# Substitutions in a nanobody against a Carnobacterium helix-turn-helix protein

The target was a helix-turn-helix domain-containing protein from Carnobacterium maltaromaticum.

Target sequence: MELDSLLSTSTLREITLIKLLNQRYPNWISKEEISSQLYISNRTLKSTVIVINSFFKEKNYEQYIETDAAFGYKLSASTNAISNLIYLERLKSSTSFNLLLSIYNKKFISSKHFTDYYFISLTSFYKDVRTINLILDKFGIQFNSREGTLSGESSQIRYFFCKFFWFSYGMSEWPFQQVDEGETMEMSKKLVHK

Starting nanobody, numbered sequentially along the chain: QVQLVESGGGSVQAGGSLRLSCAASGSISIIDAMGWFRQAPGKEREGVAALSTDGSSTYYANSVKGRFTVSLDNAKNTVYLQMNSLKPEDTALYYCAARRRGYGSGYGRINMAYWGQGTQVTVSA

Modelled complex:
Amino acid sequence: MELDSLLSTSTLREITLIKLLNQRYPNWISKEEISSQLYISNRTLKSTVIVINSFFKEKNYEQYIETDAAFGYKLSASTNAISNLIYLERLKSSTSFNLLLSIYNKKFISSKHFTDYYFISLTSFYKDVRTINLILDKFGIQFNSREGTLSGESSQIRYFFCKFFWFSYGMSEWPFQQVDEGETMEMSKKLVHK
Amino acid sequence: QVQLVESGGGSVQAGGSLRLSCAASGSISIIDAMGWFRQAPGKEREGVAALSTDGSSTYYANSVKGRFTVSLDNAKNTVYLQMNSLKPEDTALYYCAARRRGYGSGYGRINMAYWGQGTQVTVSA
């Protein structure tokens, strides 16, 4: 399941850069190569590095992105988890993600209630609705924001939310911390069949 | 790290005005929005007013439109809330908040990475 559409362009850029530098660790990557692969300007690259390094400092991570005028950028130490932690943190605080949660938990009341609670414009809310419906449509599901209802086969709705929670929580918080192939399969069966 | 310090709270009679200030310090180059939230006793914290630091957009709660104005002095890294025509229902603890780049384009609680300690505003009838 791919949920990148729920994230800001700047978040995806940060994550992609961290992954690229980690994949190439301990080697330098030139500014030109990074700009080409990420499809960004040198100005945007420089500001992205500043933001990432500020985040590393705030989280007390040992890693930082080293900068050299001739060699470009390099990660100071390898990381296996930081980009995934950023991904999930930003995903869970997006309004689109929280819209899906409110639908699942049967707590969605109305667009007015949601927009007042999350302090977003109605235009932003309908963008969130469109964004989640693009994801839901792959499962034959649609959310009707005026009625506050999901349409689709109940088995497909259960299957969607099983995969959604697996992706959002399973990689960092639940089945993968205790990884056993049997436990993972059993949880998937419970969500799909019940 | 970003630190936010509010000031300007106090007591005022209905119909009066107050101006709140919030000074930002630390890694301020990573902030792309600032705003004001409030929390009355027994209620959840709600958004009041916010703006982008590049000046391209502002957002107001319907309950304060036309009465409150949010503004930013980039030279001082200070956001202001001018509160006019105050009502008793505006009584609350007012919080300054800042959005970190990458936290979306909304001005809600979930978009805000940094918070002040709050300043009390009391409006008497």
């Amino acid at each position: 399941m791919e949920l990148d559409s729920l994230l800001s362009t700047s978040t995806l850029r940060e994550i992609t850069l961290i992954k690229l530098l980690n994949q190439r660790y301990p080697n330098w990557i030139s500014k030109e190569e990074i700009s080409s692969q990420l499809y960004i300007s040198n100005r945007t690259l420089k500001s992205t590095v500043i933001v990432i390094n500020s985040f590393f400092k705030e989280k007390n991570y040992e890693q930082y992105i080293e900068t050299d005028a001739a060699f470009g950028y390099k990660l100071s130490a390898s990381t296996n988890a930081i980009s995934n932690l950023i991904y999930l943190e930003r995903l869970k605080s997006s309004t689109s993600f929280n819209l899906l949660l409110s639908i699942y938990n049967k707590k969605f009341i109305s667009s007015k209630h949601f927009t007042d609670y999350y302090f977003i414009s109605l235009t932003s809310f309908y963008k969130d609705v469109r964004t989640i419906n693009l994801i839901l449509d792959k499962f034959g599901i649609q959310f009707n924001s005026r009625e506050g209802t999901l349409s689709g086969e109940s088995s497909q709705i259960r299957y969607f939310f099983c995969k959604f929670f697996w992706f959002s929580y399973g990689m960092s918080e639940w089945p993968f911390q205790q990884v056993d192939e049997g436990e993972t399969m059993e949880m998937s069966k419970k969500l799909v069949h019940k | 790290q970003v630190q936010l310090v509010e000031s300007g709270g106090g007591s005022v009679q209905a119909g009066g005005s107050l101006r709140l200030s919030c000074a930002a310090s630390g890694s301020i180059s990573i902030i792309d929005a600032m705003g004001w939230f409030r929390q009355a006793p027994g209620k959840e914290r709600e958004g009041v007013a916010a703006l982008s630091t590049d000046g391209s957009s502002t957002y107001y709660a319907n309950s304060v439109k036309g009465r409150f104005t949010v503004s930013l002095d980039n030279a001082k890294n200070t956001v202001y809330l001018q509160m006019n025509s105050l009502k008793p229902e505006d009584t609350a603890l007012y919080y300054c908040a800042a959005r970190r780049r990458g936290y979306g384009s909304g001005y809600g609680r979930i978009n805000m990475a940094y918070w002040g300690q709050g300043t009390q505003v009391t409006v008497s009838a």

All structures and binding outcomes here were computed predictions, with no affinity measurements behind them.

Trial 1. The substitution Gly102Leu replaced a binder CDR3 glycine whose backbone hydrogen-bonded to target Ser10 and Thr11. It was expected to lower affinity greatly relative to the parent, here the starting design. No reliable pose emerged, perhaps because this close backbone approach left no room for a side chain.

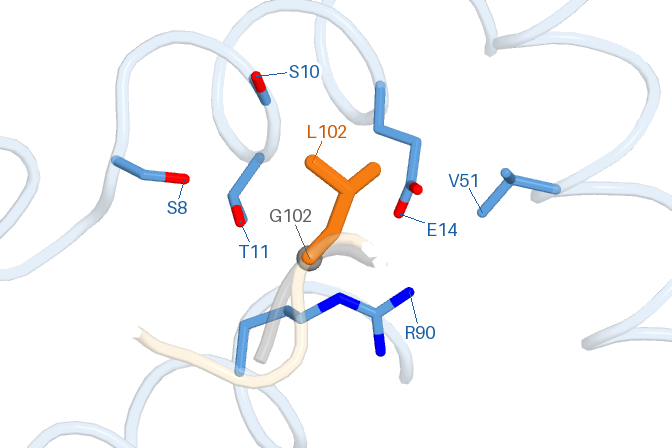
Gly102Leu near target Ser10 and Thr11, with the old side chain gray, the new one orange and target residues blue. Dashes in these pictures mark polar contacts in a single prediction; the text follows the consensus of the predictions, so the two can differ.

Trial 2. Ser29Phe and Arg101Gln were introduced together. In CDR1, Ser29 had grazed target Ile50; in CDR3, Arg101 had hydrogen-bonded to target Ser47 and packed against Ser47 and Val51. The predicted verdict was improvement, and this variant became the parent. Phe29 packed on Ile50, while Gln101 only brushed Val51 and Arg90. Binder Asn111 gained a hydrogen bond to the target's Ser93 backbone, and binder Ile30 lost its packing. Added hydrophobic contact or less positive charge near Arg90 could have helped, but this trial could not separate them.

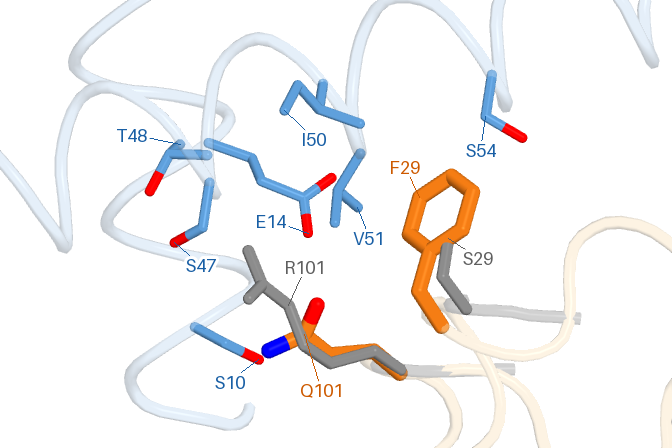
Ser29Phe and Arg101Gln with target Ser47, Ile50 and Val51.

Trial 3. Asn111His altered the CDR3 residue that now hydrogen-bonded to the target's Ser93 backbone. The binder was predicted to be looser than the parent. Histidine merely skimmed Ser93, Thr95 and Ile120, suggesting that its ring could not reproduce the smaller amide's bonding geometry.

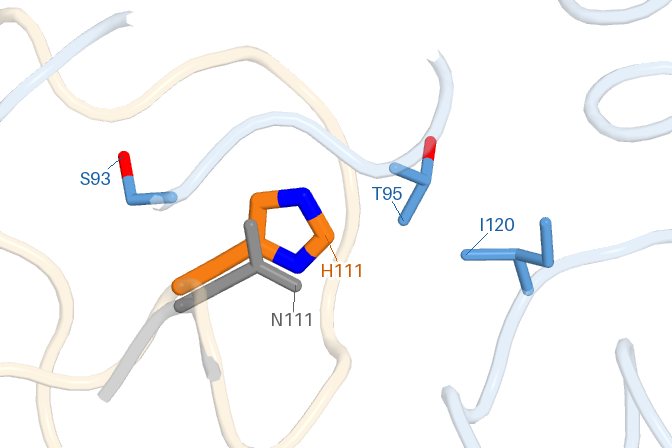
Asn111His with target Ser93, Thr95 and Ile120.

Trial 4. Ile110Thr changed a CDR3 side chain that had packed against target Ser93, Thr95 and Tyr118. The modeled complex suggested much looser binding. Threonine kept only the Tyr118 contact, and a new backbone hydrogen bond between binder Gly108 and Tyr118 did not compensate. The shorter, more polar side chain probably left the site underfilled.

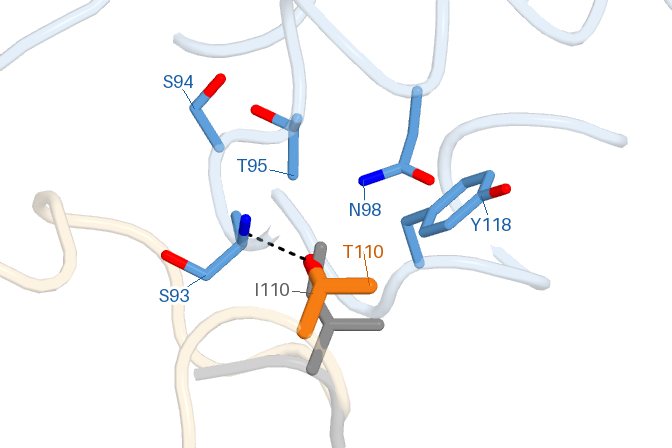
Ile110Thr with target Ser93, Thr95 and Tyr118.

Trial 5. Gly106Asn added a side chain where CDR3 had lightly touched target Ile120. Predicted binding worsened. Asparagine packed on Ile120 and binder Phe37 reached target Phe119, but binder Asn111 lost its bond to Ser93. A polar group of this size may have suited the hydrophobic neighbor poorly and shifted the loop.

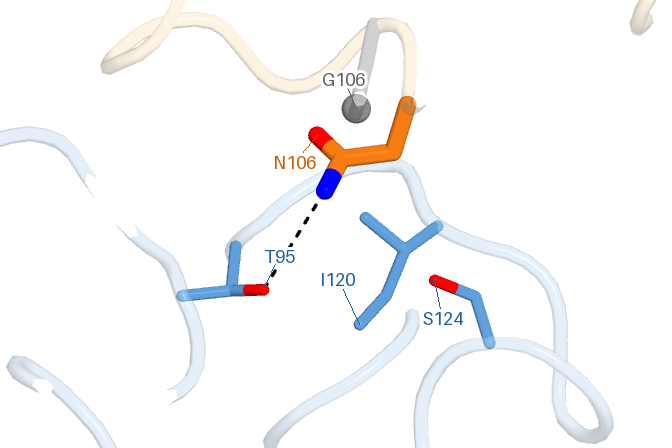
Gly106Asn with target Thr95 and Ile120.

Trial 6. Ile110Asn put an amide in place of the isoleucine lying against target Ser93, Thr95 and Tyr118. The computed interface became weaker, though less severely than with threonine. Asparagine packed on Tyr118 and hydrogen-bonded to Thr95 and the Ser93 backbone. These bonds apparently repaid only part of the lost nonpolar packing.

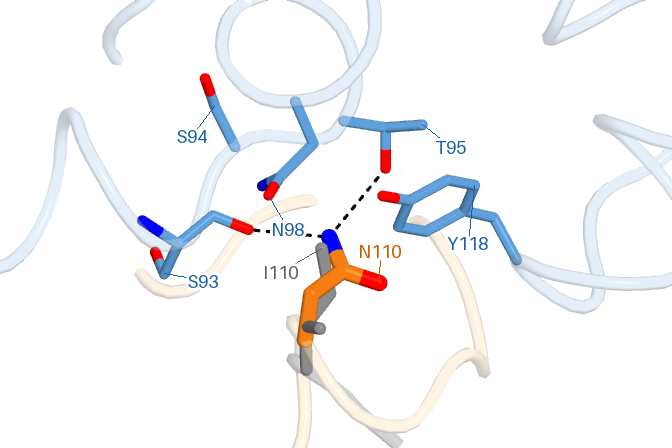
Ile110Asn with target Ser93, Thr95 and Tyr118.

Trial 7. Gly108Phe replaced a CDR3 glycine in glancing contact with target Tyr118 and Phe119. Affinity was expected to fall sharply. The complex could not be modeled with confidence. Despite the aromatic neighbors, the loop may have needed glycine's small size or backbone freedom.

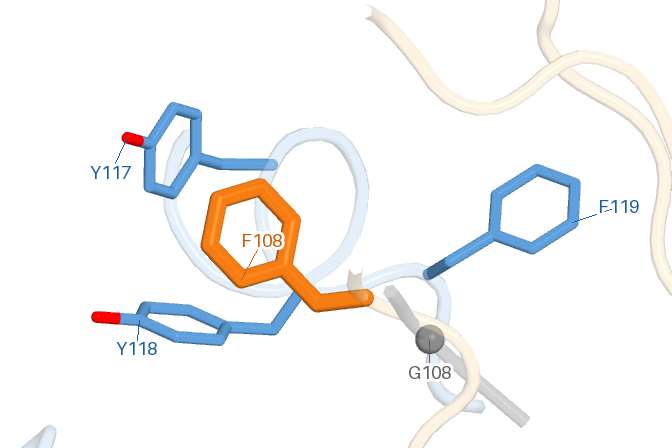
Gly108Phe with target Tyr117, Tyr118 and Phe119.

Trial 8. Gly106Ala added a methyl group to the binder residue that grazed target Ile120. The predicted verdict was improvement, and the substitution was carried forward into a new parent. Alanine still touched Ile120 only lightly, so the contacts did not explain the gain. It may have steadied the loop without asparagine's bulk or polarity.

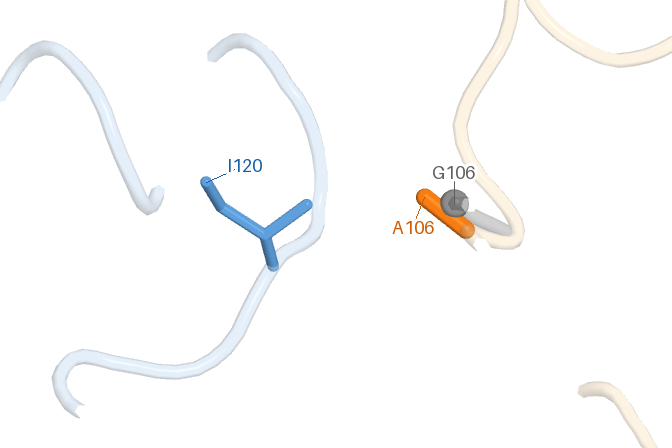
Gly106Ala with target Ile120.

Trial 9. Tyr103Arg removed a CDR3 tyrosine that had hydrogen-bonded to target Glu89 and packed against Glu89, Arg90 and Ser93. The binder was predicted to be far looser than the parent. Arginine formed salt bridges with target Glu58 and Glu89, but the ring's packing disappeared, and binder Gly102 traded its bond to Thr11 for one to Arg90. Charge pairing seemed a poor replacement for the aromatic fit.

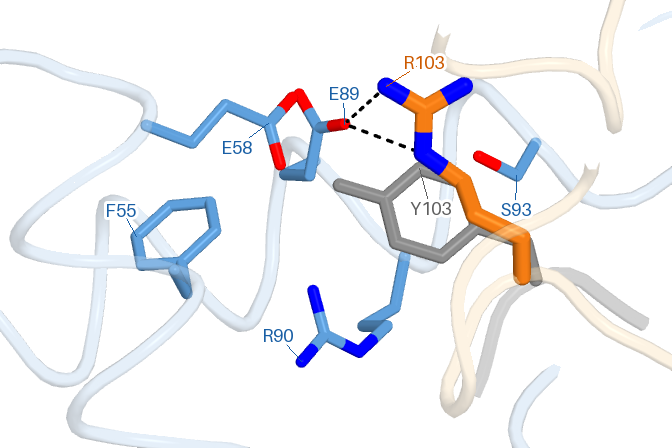
Tyr103Arg with target Glu58, Glu89, Arg90 and Ser93.

Trial 10. Ile110His placed a ring where isoleucine had met target Ser93, Thr95 and Tyr118. The modeled complex suggested a large loss of affinity. Histidine made no stable contact, and in CDR2, binder Tyr59 lost its hydrogen bond to the target's Ile120 backbone. The flat, polar ring probably fitted badly and disturbed the surrounding interface.

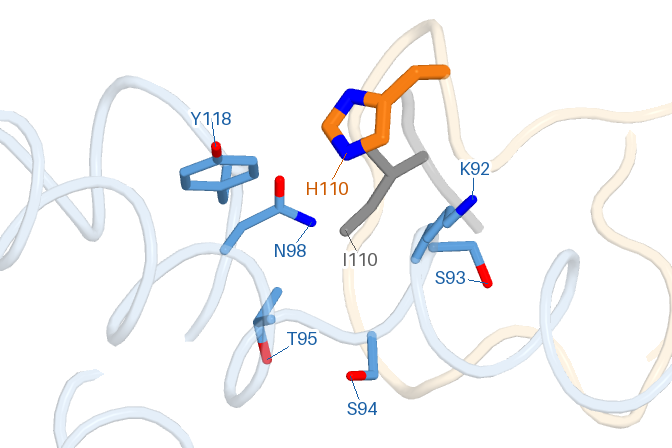
Ile110His with target Ser93, Thr95 and Tyr118.

Trial 11. Phe29Lys and Ala106Pro together replaced binder residues that had packed on target Ile50 and brushed Ile120, respectively. Predicted binding worsened greatly. Lys29 found no lasting partner, Pro106 packed on Thr95 and Ile120, and binder Tyr103 stopped packing against Glu89. Proline may have distorted CDR3, or lysine may have been unfavorable near Ile50; neither was tested alone.

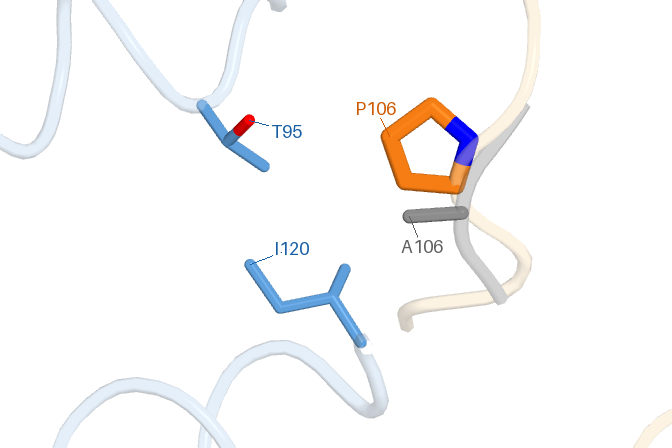
Ala106Pro with target Thr95 and Ile120.

Trial 12. Ile110Pro exchanged the binder side chain resting on target Ser93, Thr95 and Tyr118 for one tied back to the main chain. The computed interface became much weaker. As with threonine, only the Tyr118 packing survived, and binder Gly108 gained a backbone bond to that residue. Proline, though nonpolar, probably lacked the necessary reach.

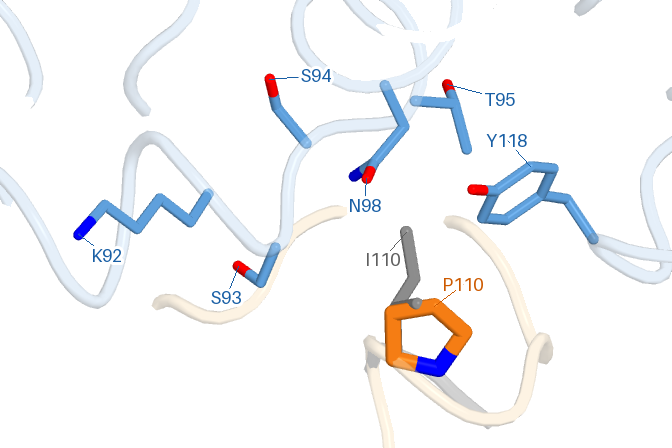
Ile110Pro with target Ser93, Thr95 and Tyr118.

Trial 13. Phe29Ser restored the binder's original serine in place of the ring packed on target Ile50. It was expected to leave affinity about the same, and the parent was retained. Serine made no persistent contact, but binder Ile30 regained its packing on target Val51 and Ser54, perhaps compensating. Phe29 thus appeared dispensable, pointing to Arg101Gln as the likelier source of the gain in trial 2.

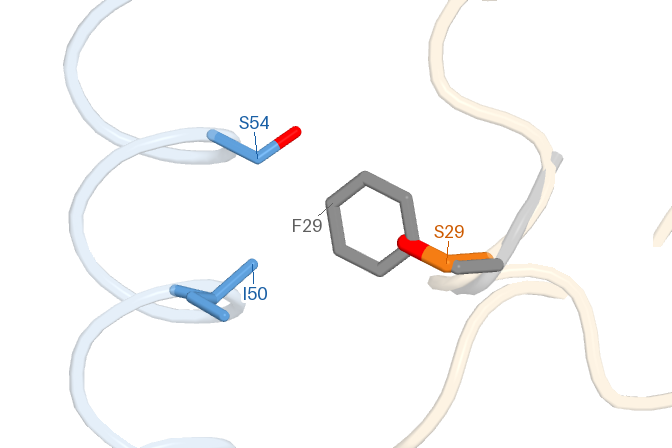
Phe29Ser with target Ile50 and Ser54.

Trial 14. Arg100Tyr replaced a CDR3 arginine that, although near the like charge of target Arg90, had formed a salt bridge with Glu58, packed on Phe55 and hydrogen-bonded to the Val51 backbone. The predicted verdict was severe impairment. Tyrosine only grazed Glu58, presumably lacking the charge and shape to take over these interactions.

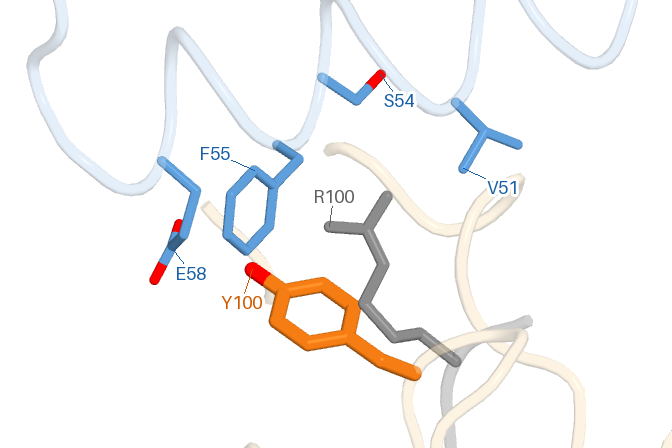
Arg100Tyr with target Val51, Phe55 and Glu58.

Trial 15. Arg100Pro was combined with Gln101Tyr. The binder's arginine had engaged target Val51, Phe55 and Glu58, while its glutamine had skimmed Val51 and Arg90. The variant was predicted to be far looser than the parent. Pro100 held no stable contact, Tyr101 just brushed Glu14, Val51 and Arg90, and binder Tyr114 lost its hold on Glu58. Losing the arginine was a plausible cause, though the substitutions were not separated.

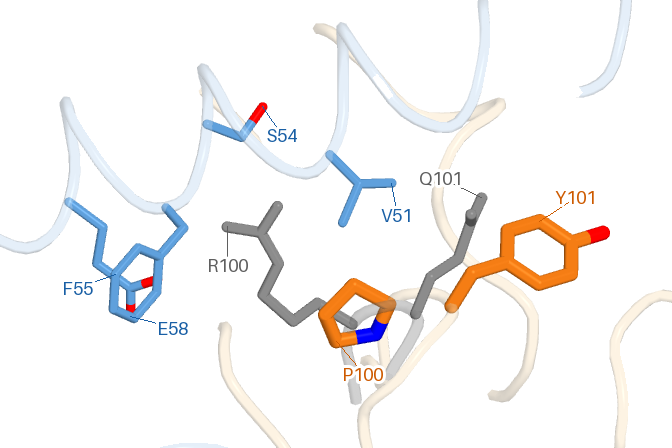
Arg100Pro and Gln101Tyr with target Val51, Phe55 and Glu58.

Trial 16. Arg100Lys and Arg109Lys preserved the charge of two CDR3 residues, the first contacting target Val51, Phe55 and Glu58, the second packing on Tyr117. The modeled complex suggested much looser binding. Lys100 kept the Glu58 salt bridge but lost the other contacts, and Lys109 scarcely reached Tyr117. Arginine's broad guanidinium group apparently offered more than charge at one or both positions.

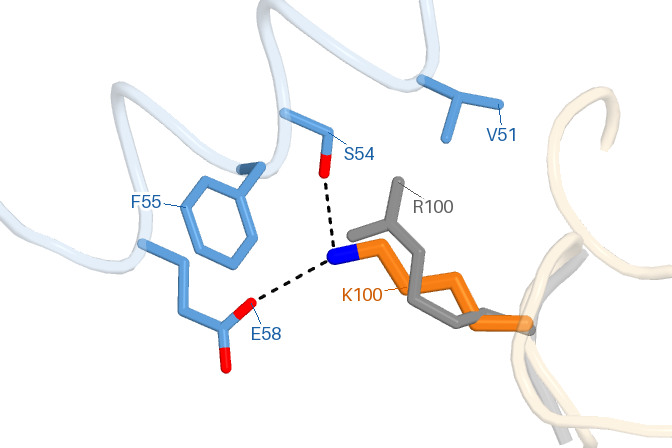
Arg100Lys with target Val51, Phe55 and Glu58.

Trial 17. Ile110Val shortened by one carbon the binder side chain packed against target Ser93, Thr95 and Tyr118. Predicted binding worsened greatly. Valine retained Ser93 and Tyr118 but lost Thr95. Reaching Thr95 may have mattered particularly, since asparagine, the least damaging replacement, was the only one that still did so.

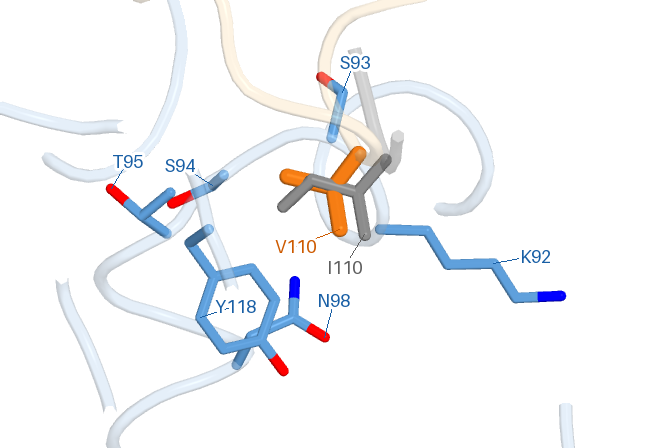
Ile110Val with target Ser93, Thr95 and Tyr118.

The best design was the parent established in trial 8, carrying Ser29Phe, Arg101Gln and Gly106Ala. It had a confidently modeled interface and was predicted to bind far better than the starting nanobody.

Final sequence: QVQLVESGGGSVQAGGSLRLSCAASGSIFIIDAMGWFRQAPGKEREGVAALSTDGSSTYYANSVKGRFTVSLDNAKNTVYLQMNSLKPEDTALYYCAARRQGYGSAYGRINMAYWGQGTQVTVSA

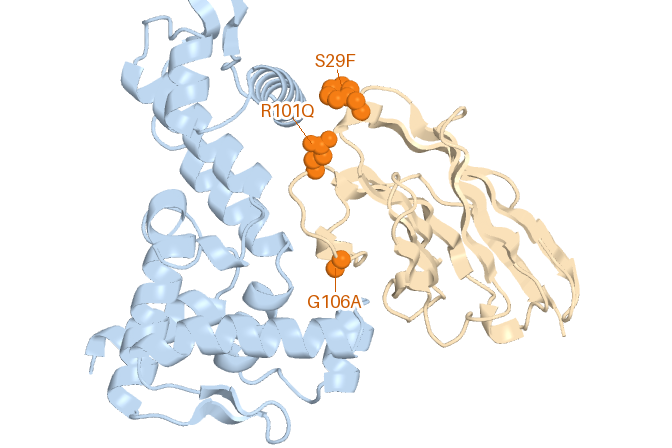
The final complex, with the target pale blue, the binder pale orange and side chains that differ from the start as orange spheres.

The predictions favored an interface carried mainly by the binder's CDR3: arginine at 100 to engage target Val51, Phe55 and Glu58; tyrosine at 103 against Glu89 and Arg90; isoleucine at 110 to span Ser93, Thr95 and Tyr118; and asparagine at 111 to bond with the Ser93 backbone. Binder Tyr59, Tyr107 and Arg109 covered the target's stretch from Tyr117 to Ser121, and Tyr114 met Glu58, though none was tested alone.

The models also favored glycine at binder positions 102 and 108, alanine at 106 and probably glutamine over arginine at 101, while 29 accepted phenylalanine or serine. They disfavored bulky replacements for those two glycines, shorter or polar side chains at 110, and trading close packing for new hydrogen bonds or salt bridges.